Fitting a nanobody to the strands and loops of FliW

The site on FliW, a flagellar assembly factor from Thalassospira, posed a double chemical problem. Its strands offered backbone groups for hydrogen bonding, while leucines, isoleucines and phenylalanines formed greasy patches bordered by charged loops. A nanobody had to cover those patches while keeping its own backbone within bonding reach.

Target sequence: MKTDQQEDAMATTTGPNTTTTDAVPSAVKLTTLFGEREFVWDKAIYFPAGLKGFPDHNVFALASFPGESGNAFLLMQCLTEPELAFIVAPYNLESDTIRPEHLEQAFAIHGIKKNDGAVLLIVTLHKPDDGPVSMSVNLRAPIIIDTGRQAAYQHHLPEAGGYSFHHELG

Starting nanobody: QVQLVESGGGLVRPGGSLRLSCAASGSDFIAIAMGWYRQAPGKQRELVARITFNGYTEYADSVKGRFTISRDNAKNAVYLQMNSLKPEDTAVYYCNAVFGSGSIKEYWGQGTQVTVSS

Predicted complex (target, then binder):
Amino acid sequence: MKTDQQEDAMATTTGPNTTTTDAVPSAVKLTTLFGEREFVWDKAIYFPAGLKGFPDHNVFALASFPGESGNAFLLMQCLTEPELAFIVAPYNLESDTIRPEHLEQAFAIHGIKKNDGAVLLIVTLHKPDDGPVSMSVNLRAPIIIDTGRQAAYQHHLPEAGGYSFHHELG
Amino acid sequence: QVQLVESGGGLVRPGGSLRLSCAASGSDFIAIAMGWYRQAPGKQRELVARITFNGYTEYADSVKGRFTISRDNAKNAVYLQMNSLKPEDTAVYYCNAVFGSGSIKEYWGQGTQVTVSS
């Protein structure tokens, strides 16, 4: 049921053990496909269950997507696997594109306080042979972030909402 | 399965111009970034210019103001307009494209020779 964005898991990763700061550097420098980036562990987001297709990749961080304007897109980079990253778009919680009750249920299931909840949508860039280029977001399985705990979950919304894995943005 | 096909290289006099082209085939997705690298004899491959799907560009300092990168997302194509060419621009130029989300994949063209000589 998940999108074709998910690939075979590549490498076994060793997630950080949060009890020992002497063994884990305060920052990590990664050579990403968008250049060298520095990430700090204190701002990392922990995914206890990983992402669909990547259950053993549990530590990610956000960075601005390369560009001079706006943060309509962010890079969500795995800190233990440099070739694992996602383009994500923040979801406006004032929007009705996702029914508010479905988000409230998602936050409640994960124990997320109302004021701590944030939502990211995975972006796909489409090039159909016949038709215009487009972008879509995964409305069916948003990333739900608990900003208070710095934890996140890829949550599957109810089928009754009719949410698409490839909701077109225009 | 993705293949990059380059064209536009050649021999040109100092001060001249060339336009490199590269198109990616075999994908249902837009490349998230495309660019050009070059490698001169005895030197390491270096980034010349890169452009993202949303239009952000990056240039090596040595080519700023002389080279212009552009792309056509519908064709998954990238172009490098090279003006005011100098002998030190002589190199093999390689097209590069980055695809995917999740497991990101990088693809390279075969290279096209650019020679700037009297």

All structures and binding outcomes here were computed, and none was measured. Each trial altered the incumbent, the best design so far, and was compared with it. Swapped residues belong to the nanobody and their contact partners to FliW. Numbering is sequential along each chain and follows no antibody scheme.

1. R50W+S101V changed two marginal residues: Arg50 in CDR2 grazed Leu33 and Phe34, and Ser101 in CDR3 brushed Ala85, Phe86, Ile122 and Val123. Predicted affinity decreased. Trp50 settled against Phe34 and Pro66, but Val101 only skimmed Thr124, and the binder's Asn54 lost Phe65. The added hydrophobic contact evidently did not pay for the pair.

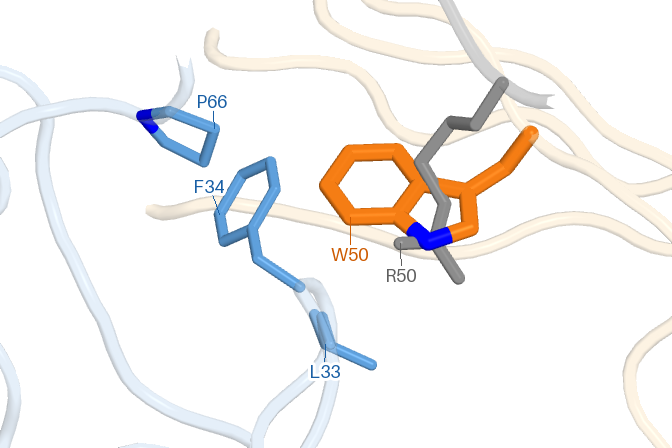
R50W near FliW's Leu33, Phe34 and Pro66, with the old side chain gray, the new one orange and target residues blue. Only one of the repeated predictions is pictured each time, with dashes for its possible hydrogen bonds; only those that persist from model to model count as bonds in the text.

2. R50G+G102A removed the same arginine side chain and added a methyl group to Gly102 in CDR3, whose backbone hydrogen-bonded to that of Ala85. The variant was a much poorer predicted binder. Ala102 touched Phe86 but lost the backbone bond, and Gly50 hardly reached Leu33. Glycine allows backbone angles that other residues resist, so alanine may have strained the loop, though R50G could share the blame.

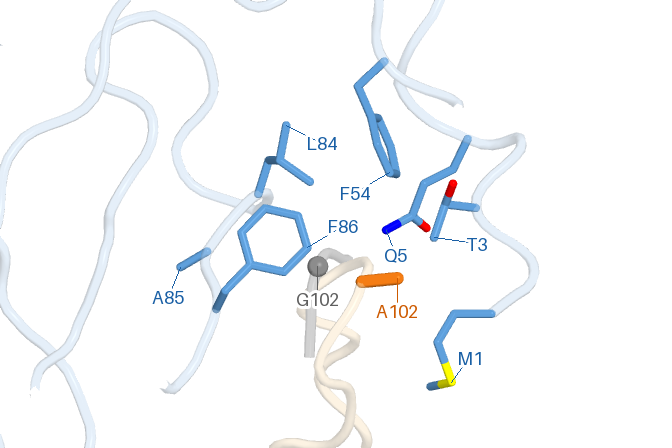
G102A beside FliW's Leu84, Ala85 and Phe86.

3. G102K+I104N replaced that glycine along with Ile104, a CDR3 residue that rested on Leu33 and Ala85 and made a backbone bond with Glu83. By the model, this design was far less likely to bind. It could not be placed reliably, so its contacts were unknown. Lysine may have crowded the loop, and asparagine would be a poor match for a greasy patch.

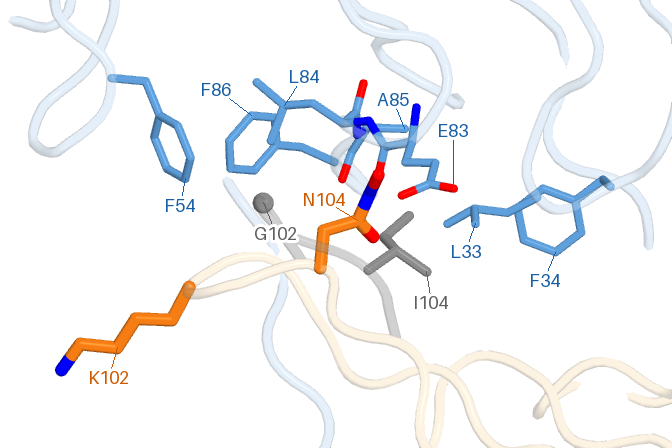
G102K+I104N with FliW's Leu33, Glu83, Ala85 and Phe86.

4. F29E+I104V put an acid in place of Phe29, which lay against Thr124 from CDR1, and shortened Ile104. Predicted binding was weaker. Glu29 only brushed Leu125 and Lys127. Val104 kept Leu33 and Ala85 but lost the bond to Glu83, while the binder's Ser101 gained one to the Val123 backbone. Both swaps removed nonpolar surface, a plausible cost.

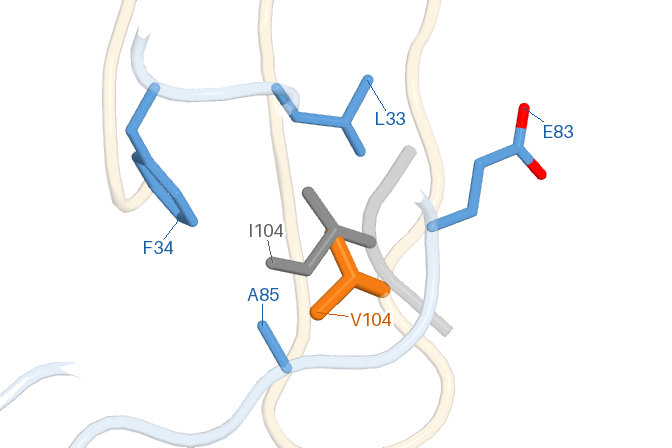
I104V among FliW's Leu33, Phe34, Glu83 and Ala85.

5. F29M+N54Q exchanged the ring over Thr124 for a flexible chain and lengthened Asn54, a CDR2 residue touching Phe65. Predicted affinity decreased sharply. No trustworthy complex emerged, leaving no contacts to explain why such mild-looking swaps cost so much.

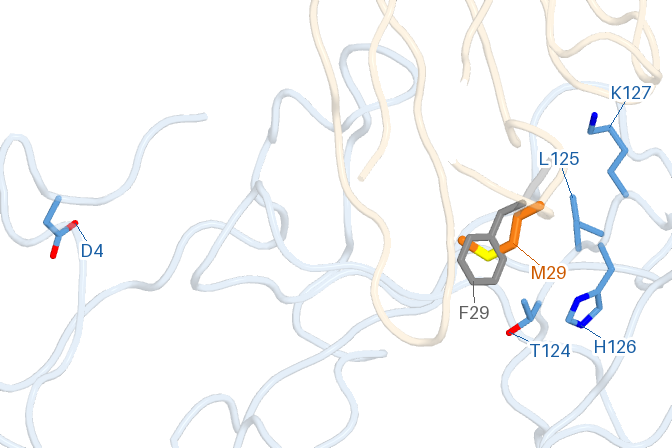
F29M near FliW's Thr124, Leu125, His126 and Lys127.

6. D28S+N54E moved a negative charge from CDR1 to CDR2. Asp28 had bonded to Lys127 backbone to backbone while sitting near the like-charged Asp129, and Asn54 had leaned on Phe65. The result was inferior by the score. Ser28 kept the backbone bond, but Glu54 left Phe65 and hovered by the loop around Glu68. One unfavorable pairing of acids may simply have replaced another.

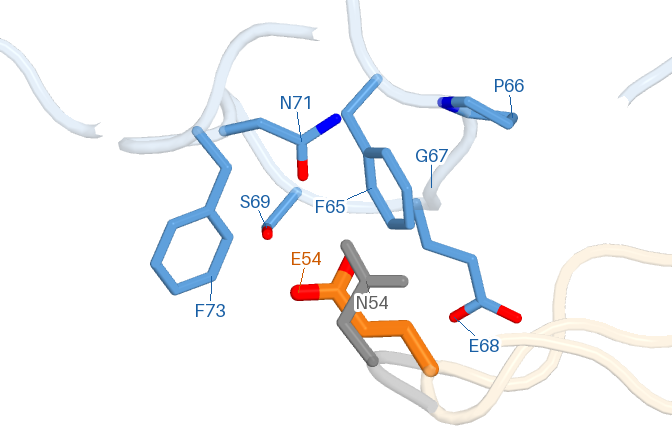
N54E beside FliW's Phe65, Pro66, Gly67 and Glu68.

7. F29W+G102Q enlarged both the ring against Thr124 and the glycine bonded to Ala85. Predicted binding was far weaker, and the model found no dependable arrangement for the complex. A need for glycine at position 102 would fit this and the earlier results, although tryptophan might also have been too bulky.

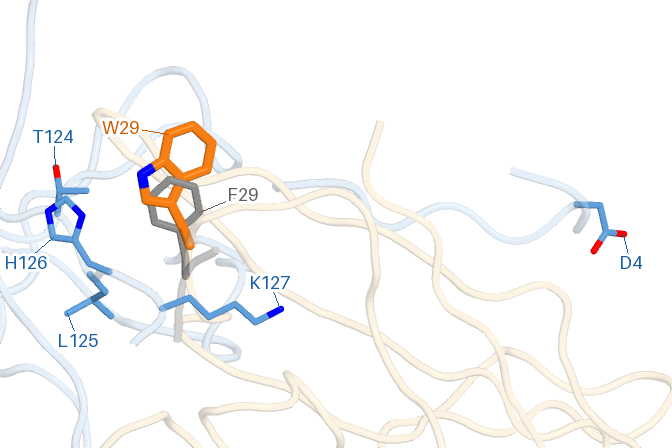
F29W with FliW's Thr124, Leu125, His126 and Lys127.

8. I30L+I32T altered two CDR1 isoleucines. Ile30 made a backbone bond with Leu125 and nestled among Leu125, His126, Lys127 and Val133, while Ile32 touched Ile87. Predicted affinity increased greatly, and this design became the incumbent. Leu30 kept the bond and its neighbors except His126, and Thr32 reached Phe34 and Phe65 as well as Ile87. Elsewhere, the binder's Gly26 bonded to Asp129, its Ala33 met Phe34 and its Ser101 met Phe86. Such scattered gains suggested that the whole nanobody had seated better, perhaps because leucine branches farther from the backbone than isoleucine does.

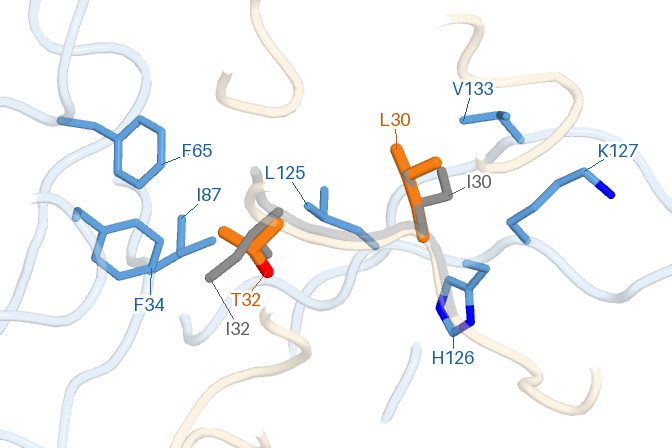
I30L+I32T among FliW's Phe34, Phe65, Ile87, Leu125 and Val133.

9. L30H+T52L replaced the new leucine, backbone-bonded to Leu125, and Thr52 in CDR2, which grazed Phe65 and Pro66. This variant was far inferior by the score. His30 still touched Leu125 and Val133 but lost the backbone bond and Lys127, and Leu52 made only glancing contacts. The binder's Gly26 also let go of Asp129. A rigid, polar ring may have pulled CDR1 away from the strand.

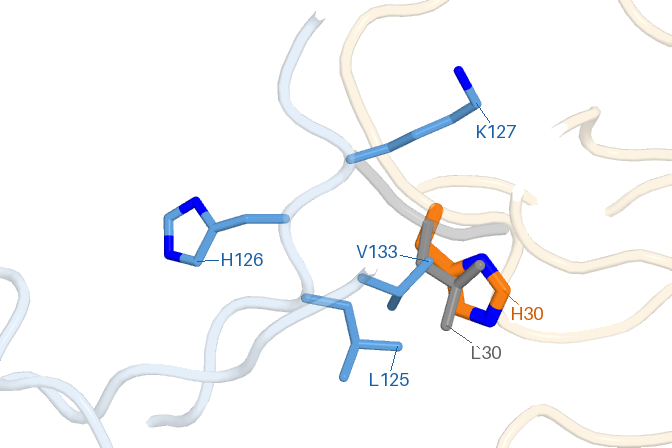
L30H beside FliW's Leu125, His126, Lys127 and Val133.

10. T32I+S101G restored isoleucine where Thr32 met Phe34, Phe65 and Ile87, and trimmed Ser101, which touched Phe86 and bonded to the Ile87 backbone. Predicted affinity was essentially unchanged, so the incumbent stayed. Ile32 held the same partners, while Gly101 scarcely reached Thr124. CDR3 shifted: Ile104 took over the Ala85 backbone bond from Gly102 and released Glu83, Ser103 met Phe86, and Glu106 met Leu33. Gains and losses apparently balanced.

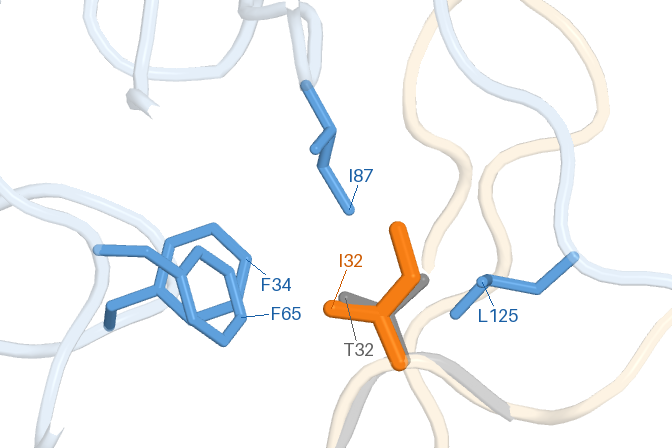
T32I with FliW's Phe34, Phe65, Ile87 and Leu125.

11. T32I+S101D made the same swap beside Phe34, Phe65 and Ile87, but gave an acid to position 101, where serine had contacted Phe86 and Ile87. The design was a better predicted binder and took over as incumbent. CDR3 shifted much as before, and Asp101 now hydrogen-bonded to His166. Only position 101 distinguished this variant from the previous one, so aspartate earned the advantage over glycine, probably through that bond.

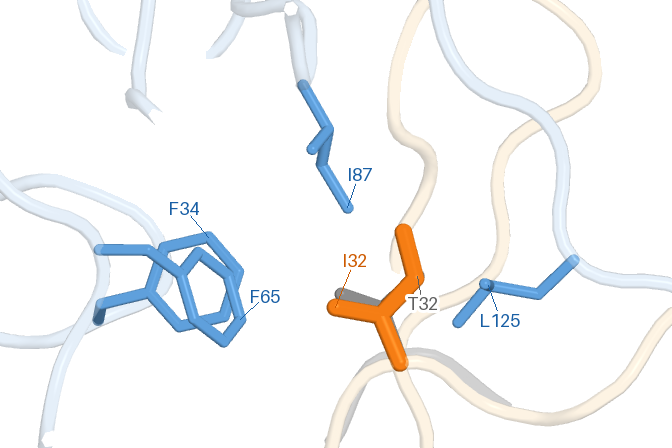
T32I surrounded by FliW's Phe34, Phe65, Ile87 and Leu125.

12. Y56F+V98P removed the hydroxyl from Tyr56, which lay over Pro66 and Gly67 from CDR2, and put proline in place of Val98, a CDR3 residue against Leu33 and Phe34. The model judged this design less likely to bind. Phe56 kept its contacts and the binder's Asp101 gained a bond to Thr124, but Pro98 lost Phe34 and nearly lost Leu33. That uncovered patch was the likelier cause, though the missing hydroxyl could not be excluded.

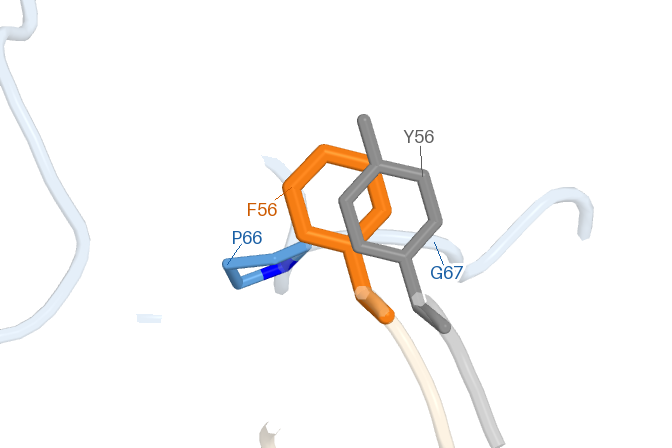
Y56F over FliW's Pro66 and Gly67.

13. V98L+S103P lengthened the valine against Leu33 and Phe34 and stiffened CDR3 at Ser103, which touched the target's Phe54 and Phe86. Predicted binding was stronger, and both swaps entered the incumbent. Each new residue kept its predecessor's partners. The binder's Phe53 gained Met135 and its Asp101 bonded to Thr124, although its Ala33 left Phe34. Leucine may have filled the space better, and proline may have steadied the loop while offering a nonpolar face to the aromatic rings. Their shares could not be separated.

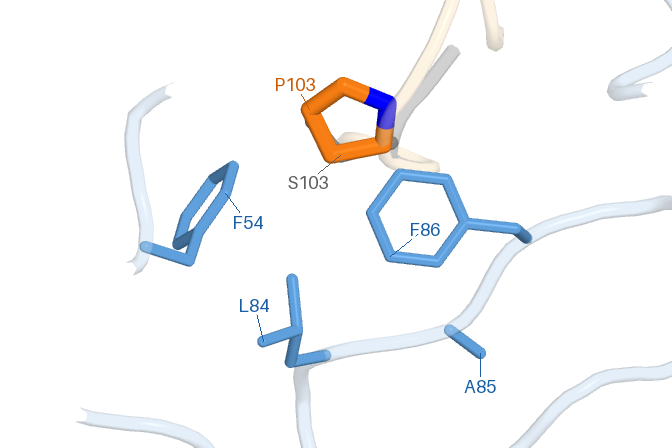
S103P beside FliW's Phe54, Leu84, Ala85 and Phe86.

14. G100F+G102D added side chains to two CDR3 glycines. Gly100 skimmed Val123, Thr124 and Leu125, and Gly102 by then only grazed Ala85, Phe86, Ile122 and Thr124. Predicted affinity decreased steeply, and no credible binding mode was found. Light contact need not mean spare room, and these glycines probably let the loop turn close to the target.

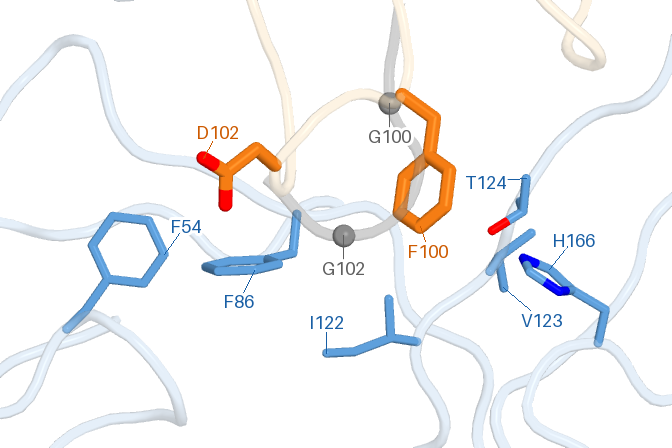
G100F+G102D laid onto the earlier design's pose, near FliW's Phe86, Ile122, Val123 and Thr124.

15. F29I+L30Y moved the aromatic ring one step along CDR1. Phe29 had covered Thr124 and His126, and Leu30 had bonded to Leu125 while also touching His126, Lys127 and Val133. The outcome was a poorer predicted binder. Tyr30 preserved all of leucine's contacts, but Ile29 lost His126 and the binder's Ile32 lost Phe65. Isoleucine probably covered the strand less well, and tyrosine may have nudged the loop outward.

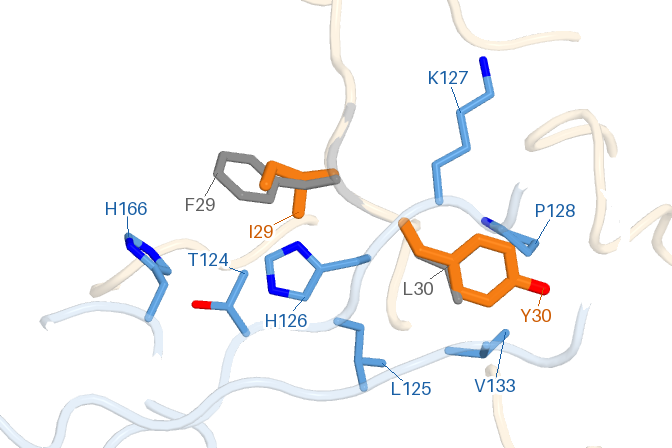
F29I+L30Y with FliW's Thr124, Leu125, His126, Lys127 and Val133.

16. L30R+T52S put a positive charge into Leu30's niche and removed a methyl group from Thr52, by then resting on Phe65 and Pro66. Predicted binding weakened. Arg30 kept the backbone bond but lost His126 and Lys127, and Ser52 lost Pro66. A new bond from the binder's Asn54 to Glu68 did not compensate. Arginine plausibly suited a mostly nonpolar niche beside a lysine poorly.

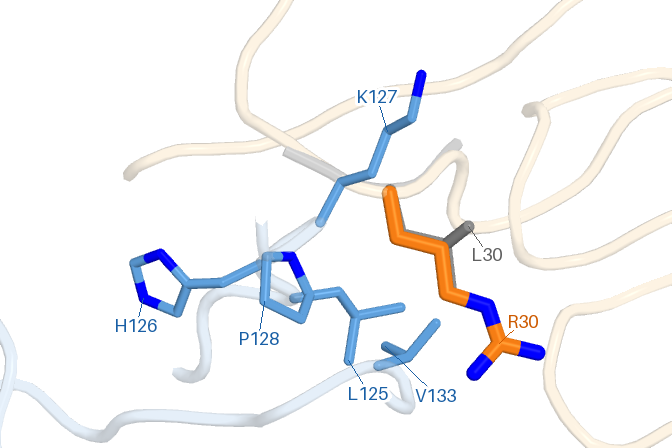
L30R near FliW's Leu125, His126, Lys127 and Val133.

The best design came from trial 13 and carried I30L+V98L+S101D+S103P, with position 32 back at isoleucine. It was a far better predicted binder than the start, and its interface was modelled with confidence.

Final nanobody: QVQLVESGGGLVRPGGSLRLSCAASGSDFLAIAMGWYRQAPGKQRELVARITFNGYTEYADSVKGRFTISRDNAKNAVYLQMNSLKPEDTAVYYCNALFGDGPIKEYWGQGTQVTVSS

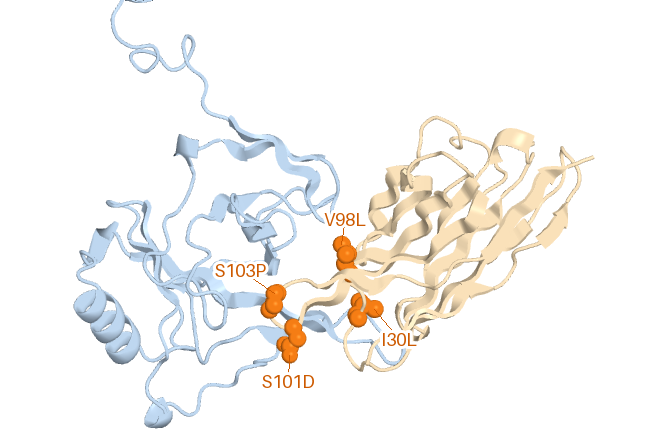
The final complex, with FliW pale blue, the nanobody pale orange and the side chains that differ from the start as orange spheres.

The predictions favored backbone pairing surrounded by well-fitted nonpolar side chains, though paired swaps left most individual preferences as inferences. In CDR1, that meant backbone bonds from Asp28 and Leu30 to FliW's Lys127 and Leu125, phenylalanine at 29 over Thr124 and His126, and leucine at 30. Position 32 accepted threonine or isoleucine. In CDR2, Arg50 held Phe34, while Thr52, Phe53, Asn54 and Tyr56 covered the target's loop around Phe65 and Pro66. In CDR3, the model favored Leu98 and Ile104 against FliW's Leu33 and Phe34, a backbone bond from Ile104 to Ala85, Pro103 against the target's Phe54 and Phe86, and Asp101 bonding to Thr124 and His166.

The predictions argued most strongly against replacing the binder's Gly102, since every variant that did so fared far worse. They also disfavored designs that replaced Gly100 or Phe29, put a ring or a charge at 30, lengthened Asn54, placed proline at 98, or made 104 smaller or polar.